User: The target is the Halobacterial output domain-containing protein.

Target sequence: MTTESATRTYTTRAEAIQREIIDPIEASGEVTDARTAYNVEAIADEVLGDYAQGYACLVDADSFWWVVERHARPAEVRGGDR

Starting binder: SRELKRIVRELERIFKRLLKKVKNGKSKRKVRKKVIKIMRKAVKRVIRKARRLGVSVRRARKALRRSIWVFYRAVQRLN

Backbone model:
Amino acid sequence: MTTESATRTYTTRAEAIQREIIDPIEASGEVTDARTAYNVEAIADEVLGDYAQGYACLVDADSFWWVVERHARPAEVRGGDR
Amino acid sequence: SRELKRIVRELERIFKRLLKKVKNGKSKRKVRKKVIKIMRKAVKRVIRKARRLGVSVRRARKALRRSIWVFYRAVQRLN
């Protein structure tokens, strides 16, 4: 798997999730809490590399948003359903 | 829609200007945090404008997603 745009590498998966997944999702204002609205761990599994790859985001913009929408939680999942 | 494309272009102009400022700055890490906050405010302002122009807020937010992601990636690349 190759990245189509250069990205910053991260030493921890948690930081990569915050910077590459959560922050862009929340920036649009569609959701206040990305983890409540989306299965962020599943998104990370599809779009981030592992430690050896530096936990970089490995997909382009269009693929990223396609993956995000594939992992949207059901509408009845609101902050109460872990 | 013409109004939706206009809103996307406006946000992209703001982002282009903001990135140029960051590239010319001396401390990229500290500037990175500030730039992201300014970007979030710019997104809110553009969405408010979309609302005034009669554009669906939901559609406007979805149309801006690509530009927001590209901007975040560009900011994260700054060393």

Reply: The structures, and whether a change strengthens, weakens or preserves binding, are all computed rather than measured.

User: Is R65Y/R73Q in the binder likely to be harmful to binding?

Reply: Yes, likely very harmful. On the binder's third helix, R65 forms salt bridges with target E30 and E69 and rests against target W65, while R73 hydrogen-bonds to the target's V59 backbone. The mutant removes both charges and cannot be placed reliably. The starting design remains the parent sequence, the best so far.

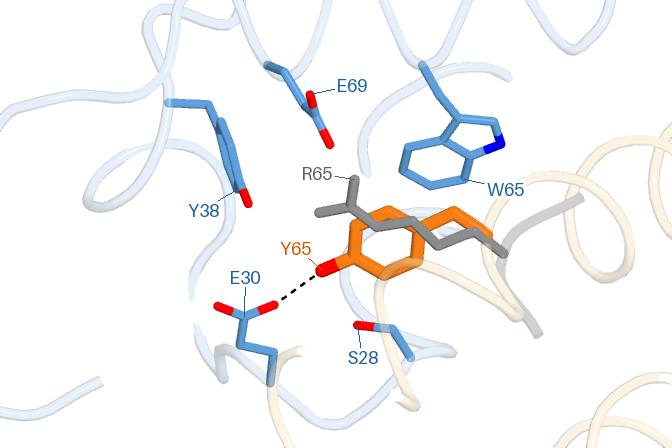
R65Y near target E30, W65 and E69, with the old side chain gray, the new one orange and target residues blue. In every panel, a dashed line is a polar contact in that particular model; a bond that most other predictions lack is treated as absent in the text.

User: Does R61H/Y72F make this a weaker binder?

Reply: Not weaker, just about equivalent in the prediction. H61 keeps the arginine's hydrogen bond to the target's S28 backbone and adds one to target E30. F72 covers target D23, P24 and A27 as the tyrosine does, suggesting that the ring matters more than its hydroxyl. The parent sequence stays.

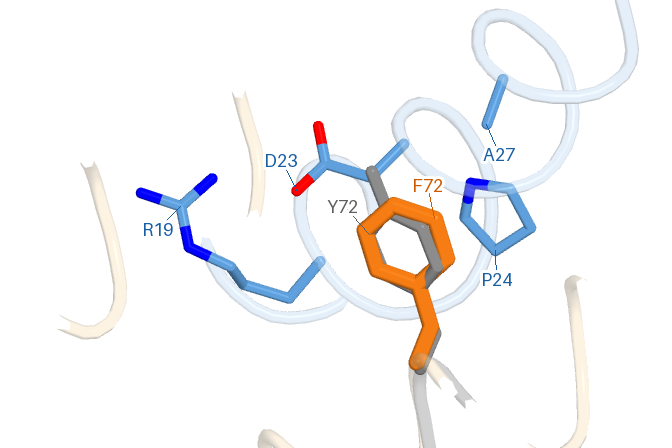
Y72F beside target D23, P24 and A27.

User: Is the interaction likely to be reinforced by R65F?

Reply: No, likely badly undermined. This replacement alone leaves the binder without a dependable position. Phenylalanine cannot pair with target E30 or E69, and its rigid ring may also fit poorly beside target W65.

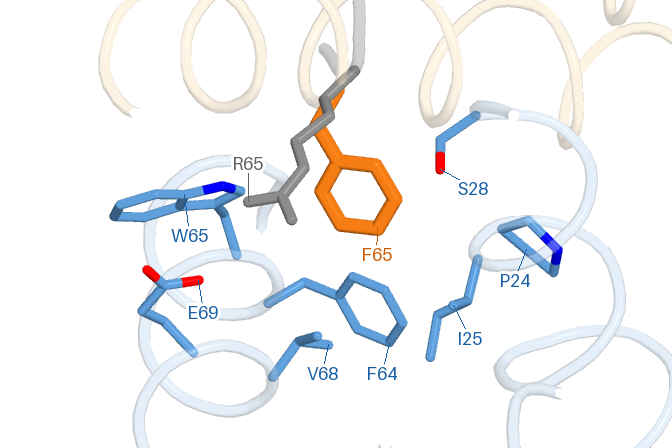
R65F near target P24, F64, W65 and E69.

User: Would R65A/I68L harm binding?

Reply: Yes, severely, according to the prediction. Alanine gives up the salt bridges at binder position 65, and leucine reshapes the side chain that lies against target A27 and S28. No trustworthy arrangement emerges, so the leucine's own effect is unknown.

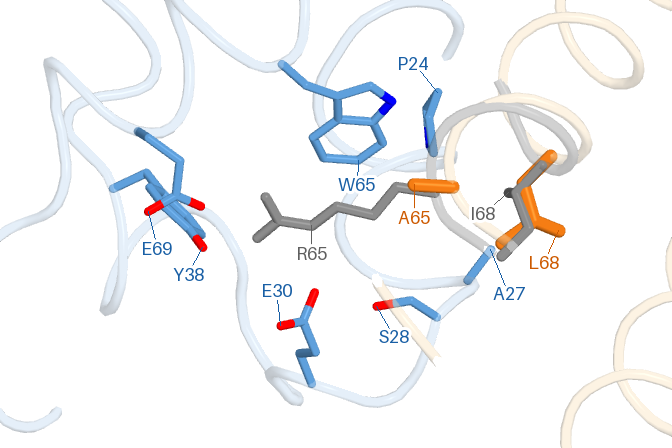
R65A/I68L overlaid on the parent's pose, near target A27, S28, E30, W65 and E69.

User: Could you tell me whether R32Q/R65Y weakens the binder?

Reply: Yes, it is predicted to be far weaker. R32, on the binder's second helix, sits near the similarly charged target R8, so glutamine could ease repulsion. Any such relief fails to offset the accompanying tyrosine, and the mutant's placement is again uncertain.

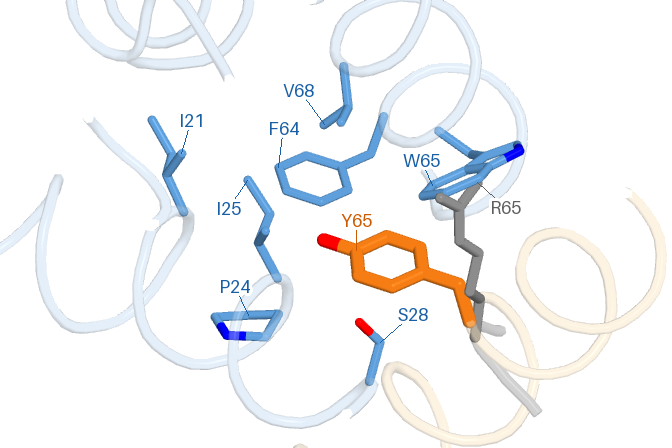
R65Y near target P24, S28, F64 and W65.

User: Is R66K likely to reinforce the interaction?

Reply: No, it likely leaves it as is. Lysine preserves the arginine's salt bridge with target D62 and also touches target A61. Either long, positive side chain seems to serve, and the parent sequence keeps R66.

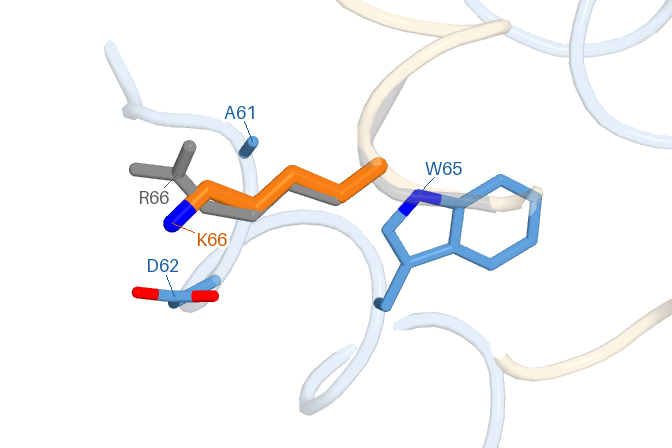
R66K beside target A61 and D62.

User: Is R65Y/Y72E likely to be harmful?

Reply: Yes, likely very harmful, with no reliable binding geometry. Besides losing R65, the binder trades the ring over target P24 and A27 for a negative charge that would lie near target D23. That looks unfavorable, but other R65Y mutants fare as badly without it.

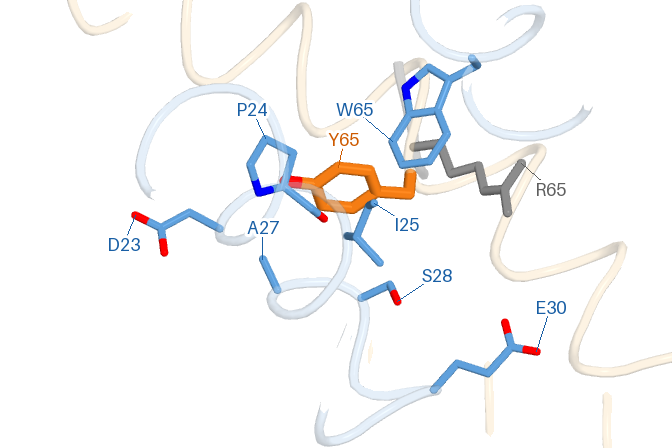
R65Y near target P24, S28, E30 and W65.

User: Does Q76L make it a weaker binder?

Reply: Not weaker; predicted to be stronger, in fact. Near the end of the binder's third helix, Q76 only grazes target R8, Y10 and R19. L76 settles against R19 and makes a backbone hydrogen bond with R8. Leucine plausibly suits the hydrocarbon stretch of the target's arginine. This mutant becomes the parent sequence.

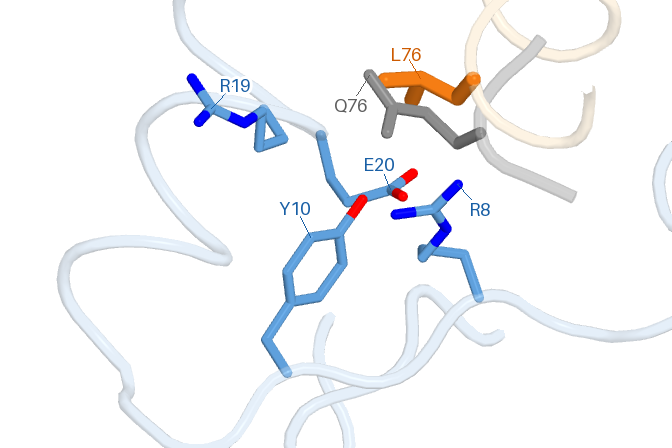
Q76L among target R8, Y10 and R19.

User: Is the interaction likely to be reinforced by R65Q?

Reply: No, likely left as is. Glutamine loses the salt bridges with target E30 and E69 but keeps the backbone hydrogen bond and packing with target W65. Binder R58 and K62 now pair with E69, which may compensate. So arginine is not indispensable in this parent sequence, though it stays.

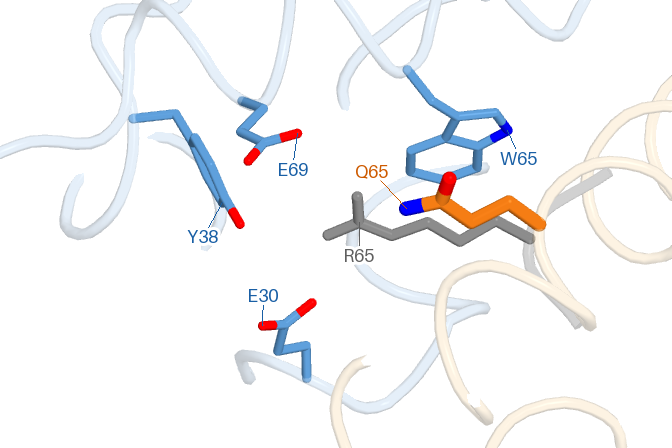
R65Q near target E30, W65 and E69.

User: Would M39F/V43N be harmful to binding?

Reply: Yes, likely harmful. On the binder's second helix, M39 rests against target A27, which F39 hardly reaches. N43 meets target S28 and G29 more closely than valine does, but binder W69 loses touch with target W65. Flexible methionine may fit better than a ring, although neither replacement is isolated.

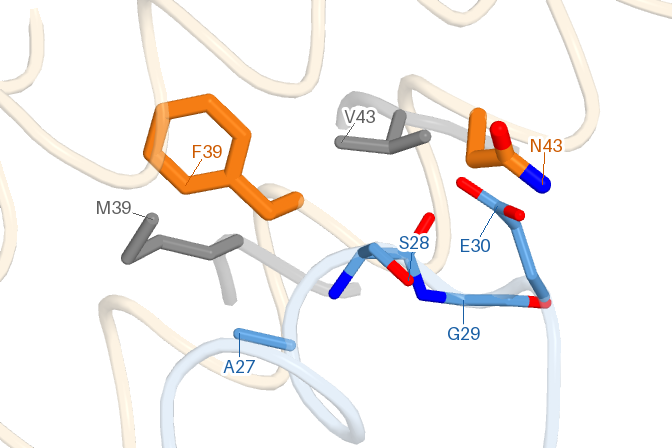
M39F/V43N beside target A27, S28 and G29.

User: I was wondering whether R66H weakens the binder.

Reply: Yes, it is expected to be weaker. Histidine touches target A61 and hydrogen-bonds to target D62, but the salt bridge is gone. Since lysine is tolerated and mostly neutral histidine is not, positive charge probably matters here.

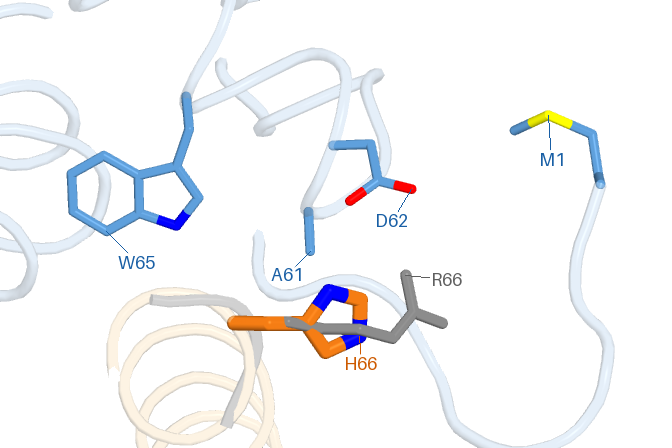
R66H beside target A61 and D62.

User: Is R65Y/I68F likely to reinforce the interaction?

Reply: No, likely greatly undermined. Y65 lies against target S28 and W65 without the salt bridges, and F68 meets target P24 and A27 instead of A27 and S28. The binder shifts, parting its Y72 from target D23 and its L76 from target R19. The rings may be too bulky together.

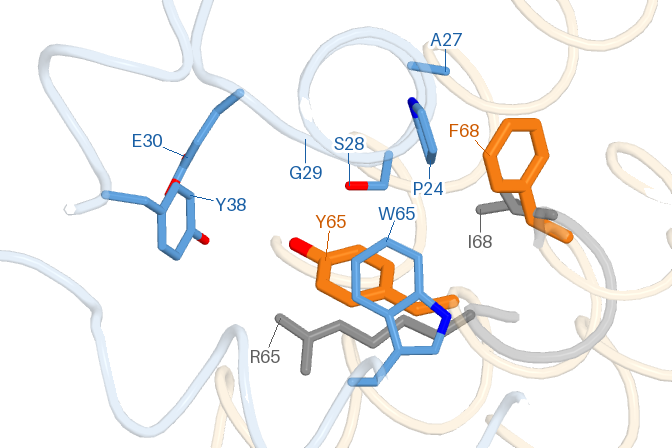
R65Y/I68F near target P24, A27, S28 and W65.

User: Is V43I/R61H likely to be harmful?

Reply: Yes, likely very harmful. I43, like valine, only brushes target A27 and S28. H61 keeps the contact with target E30 and adds G29 and a hydrogen bond to the S28 backbone. Elsewhere, binder I36 leaves target D23 and A27, and binder R32 loosens from target R19. These changes don't readily explain so large a drop.

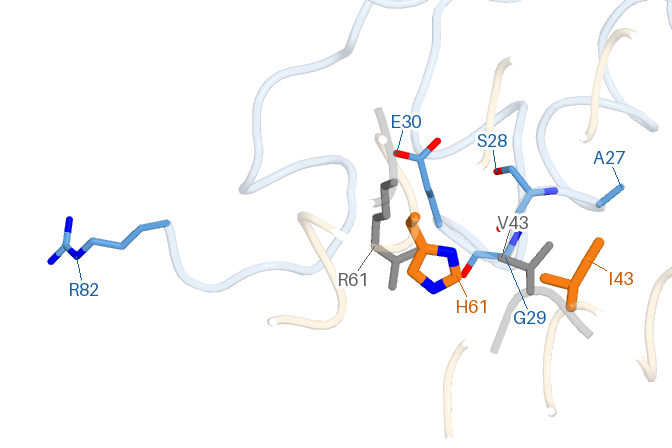
V43I/R61H near target A27, S28, G29 and E30.

User: Does L76Y/R77E make the binder weaker?

Reply: Yes, weaker in the prediction. Y76 retains leucine's contacts and leans further onto target R8, but E77 merely touches target A6, losing the arginine's hydrogen bond to that backbone. Binder I36 also leaves target D23. Either replacement could be responsible.

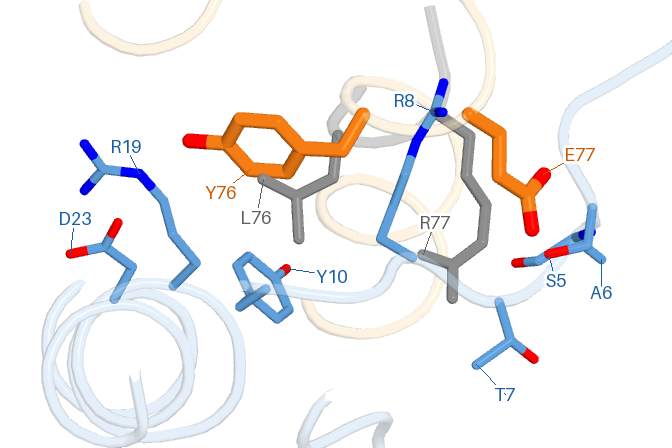
L76Y/R77E near target A6, R8 and R19.

User: Is the interaction likely to be reinforced by R61Q?

Reply: No, likely left as is. Glutamine lies against target E30 as arginine does and adds a hydrogen bond to the target's G29 backbone. This position facing a target loop appears not to need a charge. The parent sequence is unchanged.

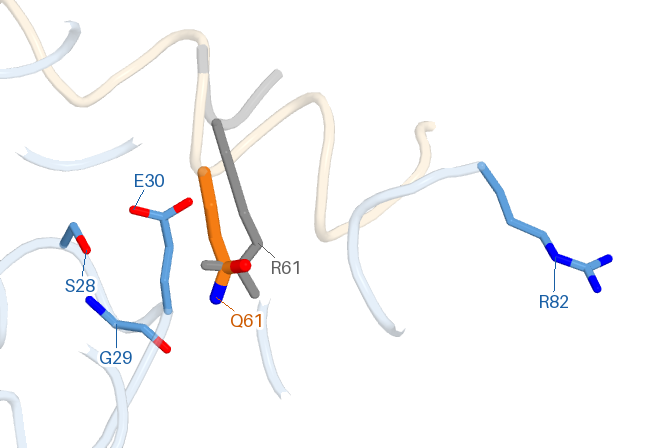
R61Q beside target G29 and E30.

User: Would R32S/I36V harm binding?

Reply: No, it is likely beneficial. Binder R32 sits near target R8 and R19, both positive, and serine removes that charge while hardly touching R19. V36 keeps isoleucine's contacts with target D23 and A27 and adds E26. Reduced repulsion and a closer fit may both contribute. This mutant is the new parent sequence.

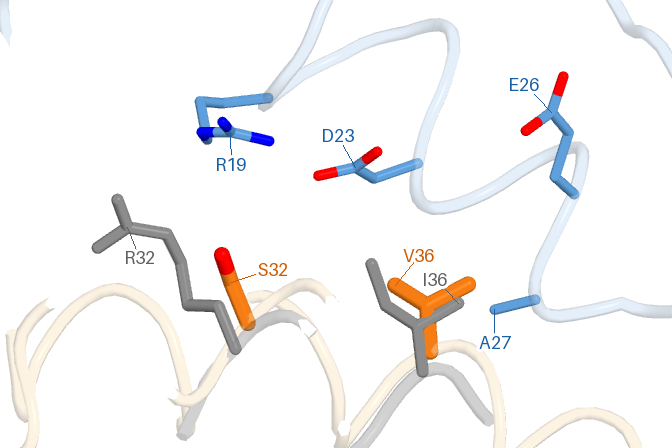
R32S/I36V near target R19, D23, E26 and A27.

User: Could you tell me whether R73Q/R77A weakens the binder?

Reply: Not weaker; computed to be stronger, in fact. Binder R73 forms a salt bridge with target E20, whereas Q73 hydrogen-bonds to both E20 and R8. Position 77 makes little contact before or after. Although L76 loses its backbone hydrogen bond, shedding positive charge near target R8 may help. Both replacements join the parent sequence.

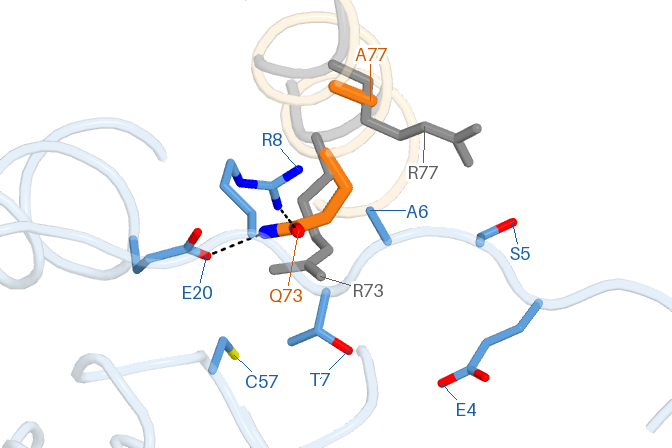
R73Q/R77A near target A6, R8 and E20.

User: Is S32D/R65L likely to reinforce the interaction?

Reply: No, likely undermined. Serine's faint contacts with target R19 and D23 give way to an aspartate with no lasting partner. L65 stays against target W65 but, unlike arginine or glutamine, offers nothing polar to target E30 and E69. That may explain the loss, though D32 could contribute.

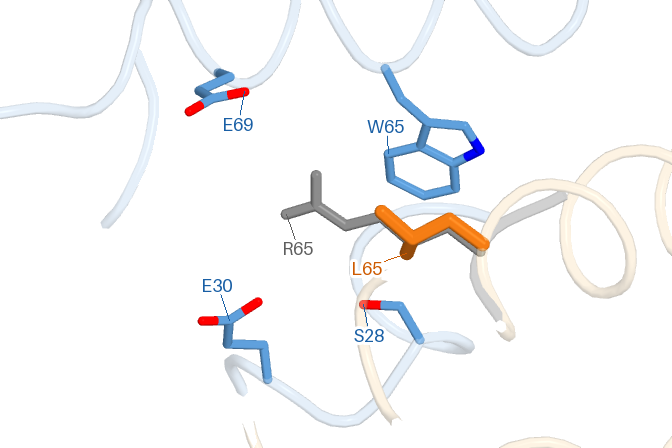
R65L near target E30, W65 and E69.

User: Is R40E/R65A likely to be harmful?

Reply: Yes, likely very harmful. Binder R40 hydrogen-bonds to the backbone of target E26 and V31 and lies along E26, A27 and G29. Glutamate cannot donate those bonds and touches only G29. A65 also forfeits the salt bridges, so the mutant loses anchors on both helices.

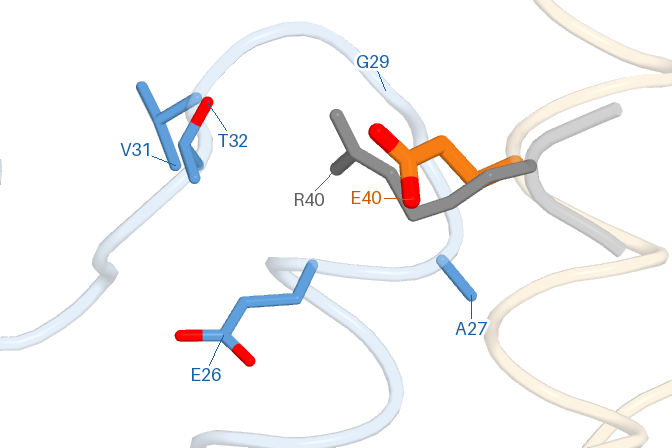
R40E near target E26, A27, G29 and V31.

User: Which design is best overall?

Reply: The parent sequence carrying R32S/I36V/R73Q/Q76L/R77A, which is predicted to bind far better than the starting design, with a confidently modelled interface.

Its sequence: SRELKRIVRELERIFKRLLKKVKNGKSKRKVSKKVVKIMRKAVKRVIRKARRLGVSVRRARKALRRSIWVFYQAVLALN

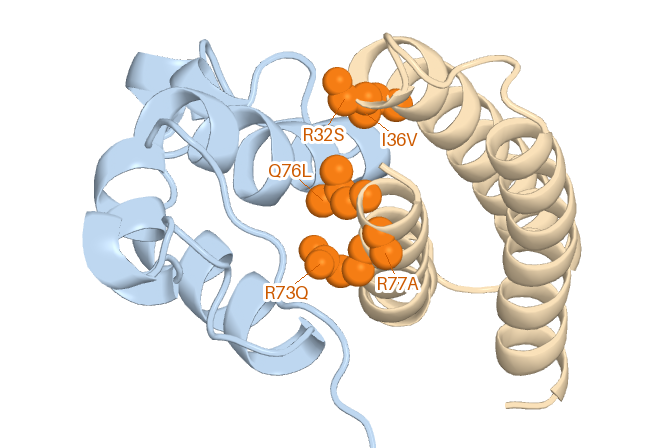
The final complex, with the target pale blue, the binder pale orange and side chains that differ from the start as orange spheres.

User: What does this target want from a binder?

Reply: The predictions favor positive side chains facing its acidic surface: R65 toward target E30 and E69, and arginine or lysine at 66 toward D62. Glutamine can stand in at 65, apparently with help from neighboring positive residues. Binder R40 supplies hydrogen bonds to the target's E26 and V31 backbone, while position 61 accepts arginine or glutamine.

The favored packing puts binder V36, M39 and I68 around target A27, an aromatic ring at 72 over P24, and L76 against R19. Binder W69, never replaced, lies against target D60, A61, F64 and W65. Near target R8 and R19, the predictions prefer uncharged residues: S32, Q73 and A77, though each arrives with another replacement.

They disfavor aromatic or purely hydrocarbon side chains at 65 and histidine at 66. Glutamate at 40 or 72 also looks unwise, but that evidence comes only from mutants that lose R65 too.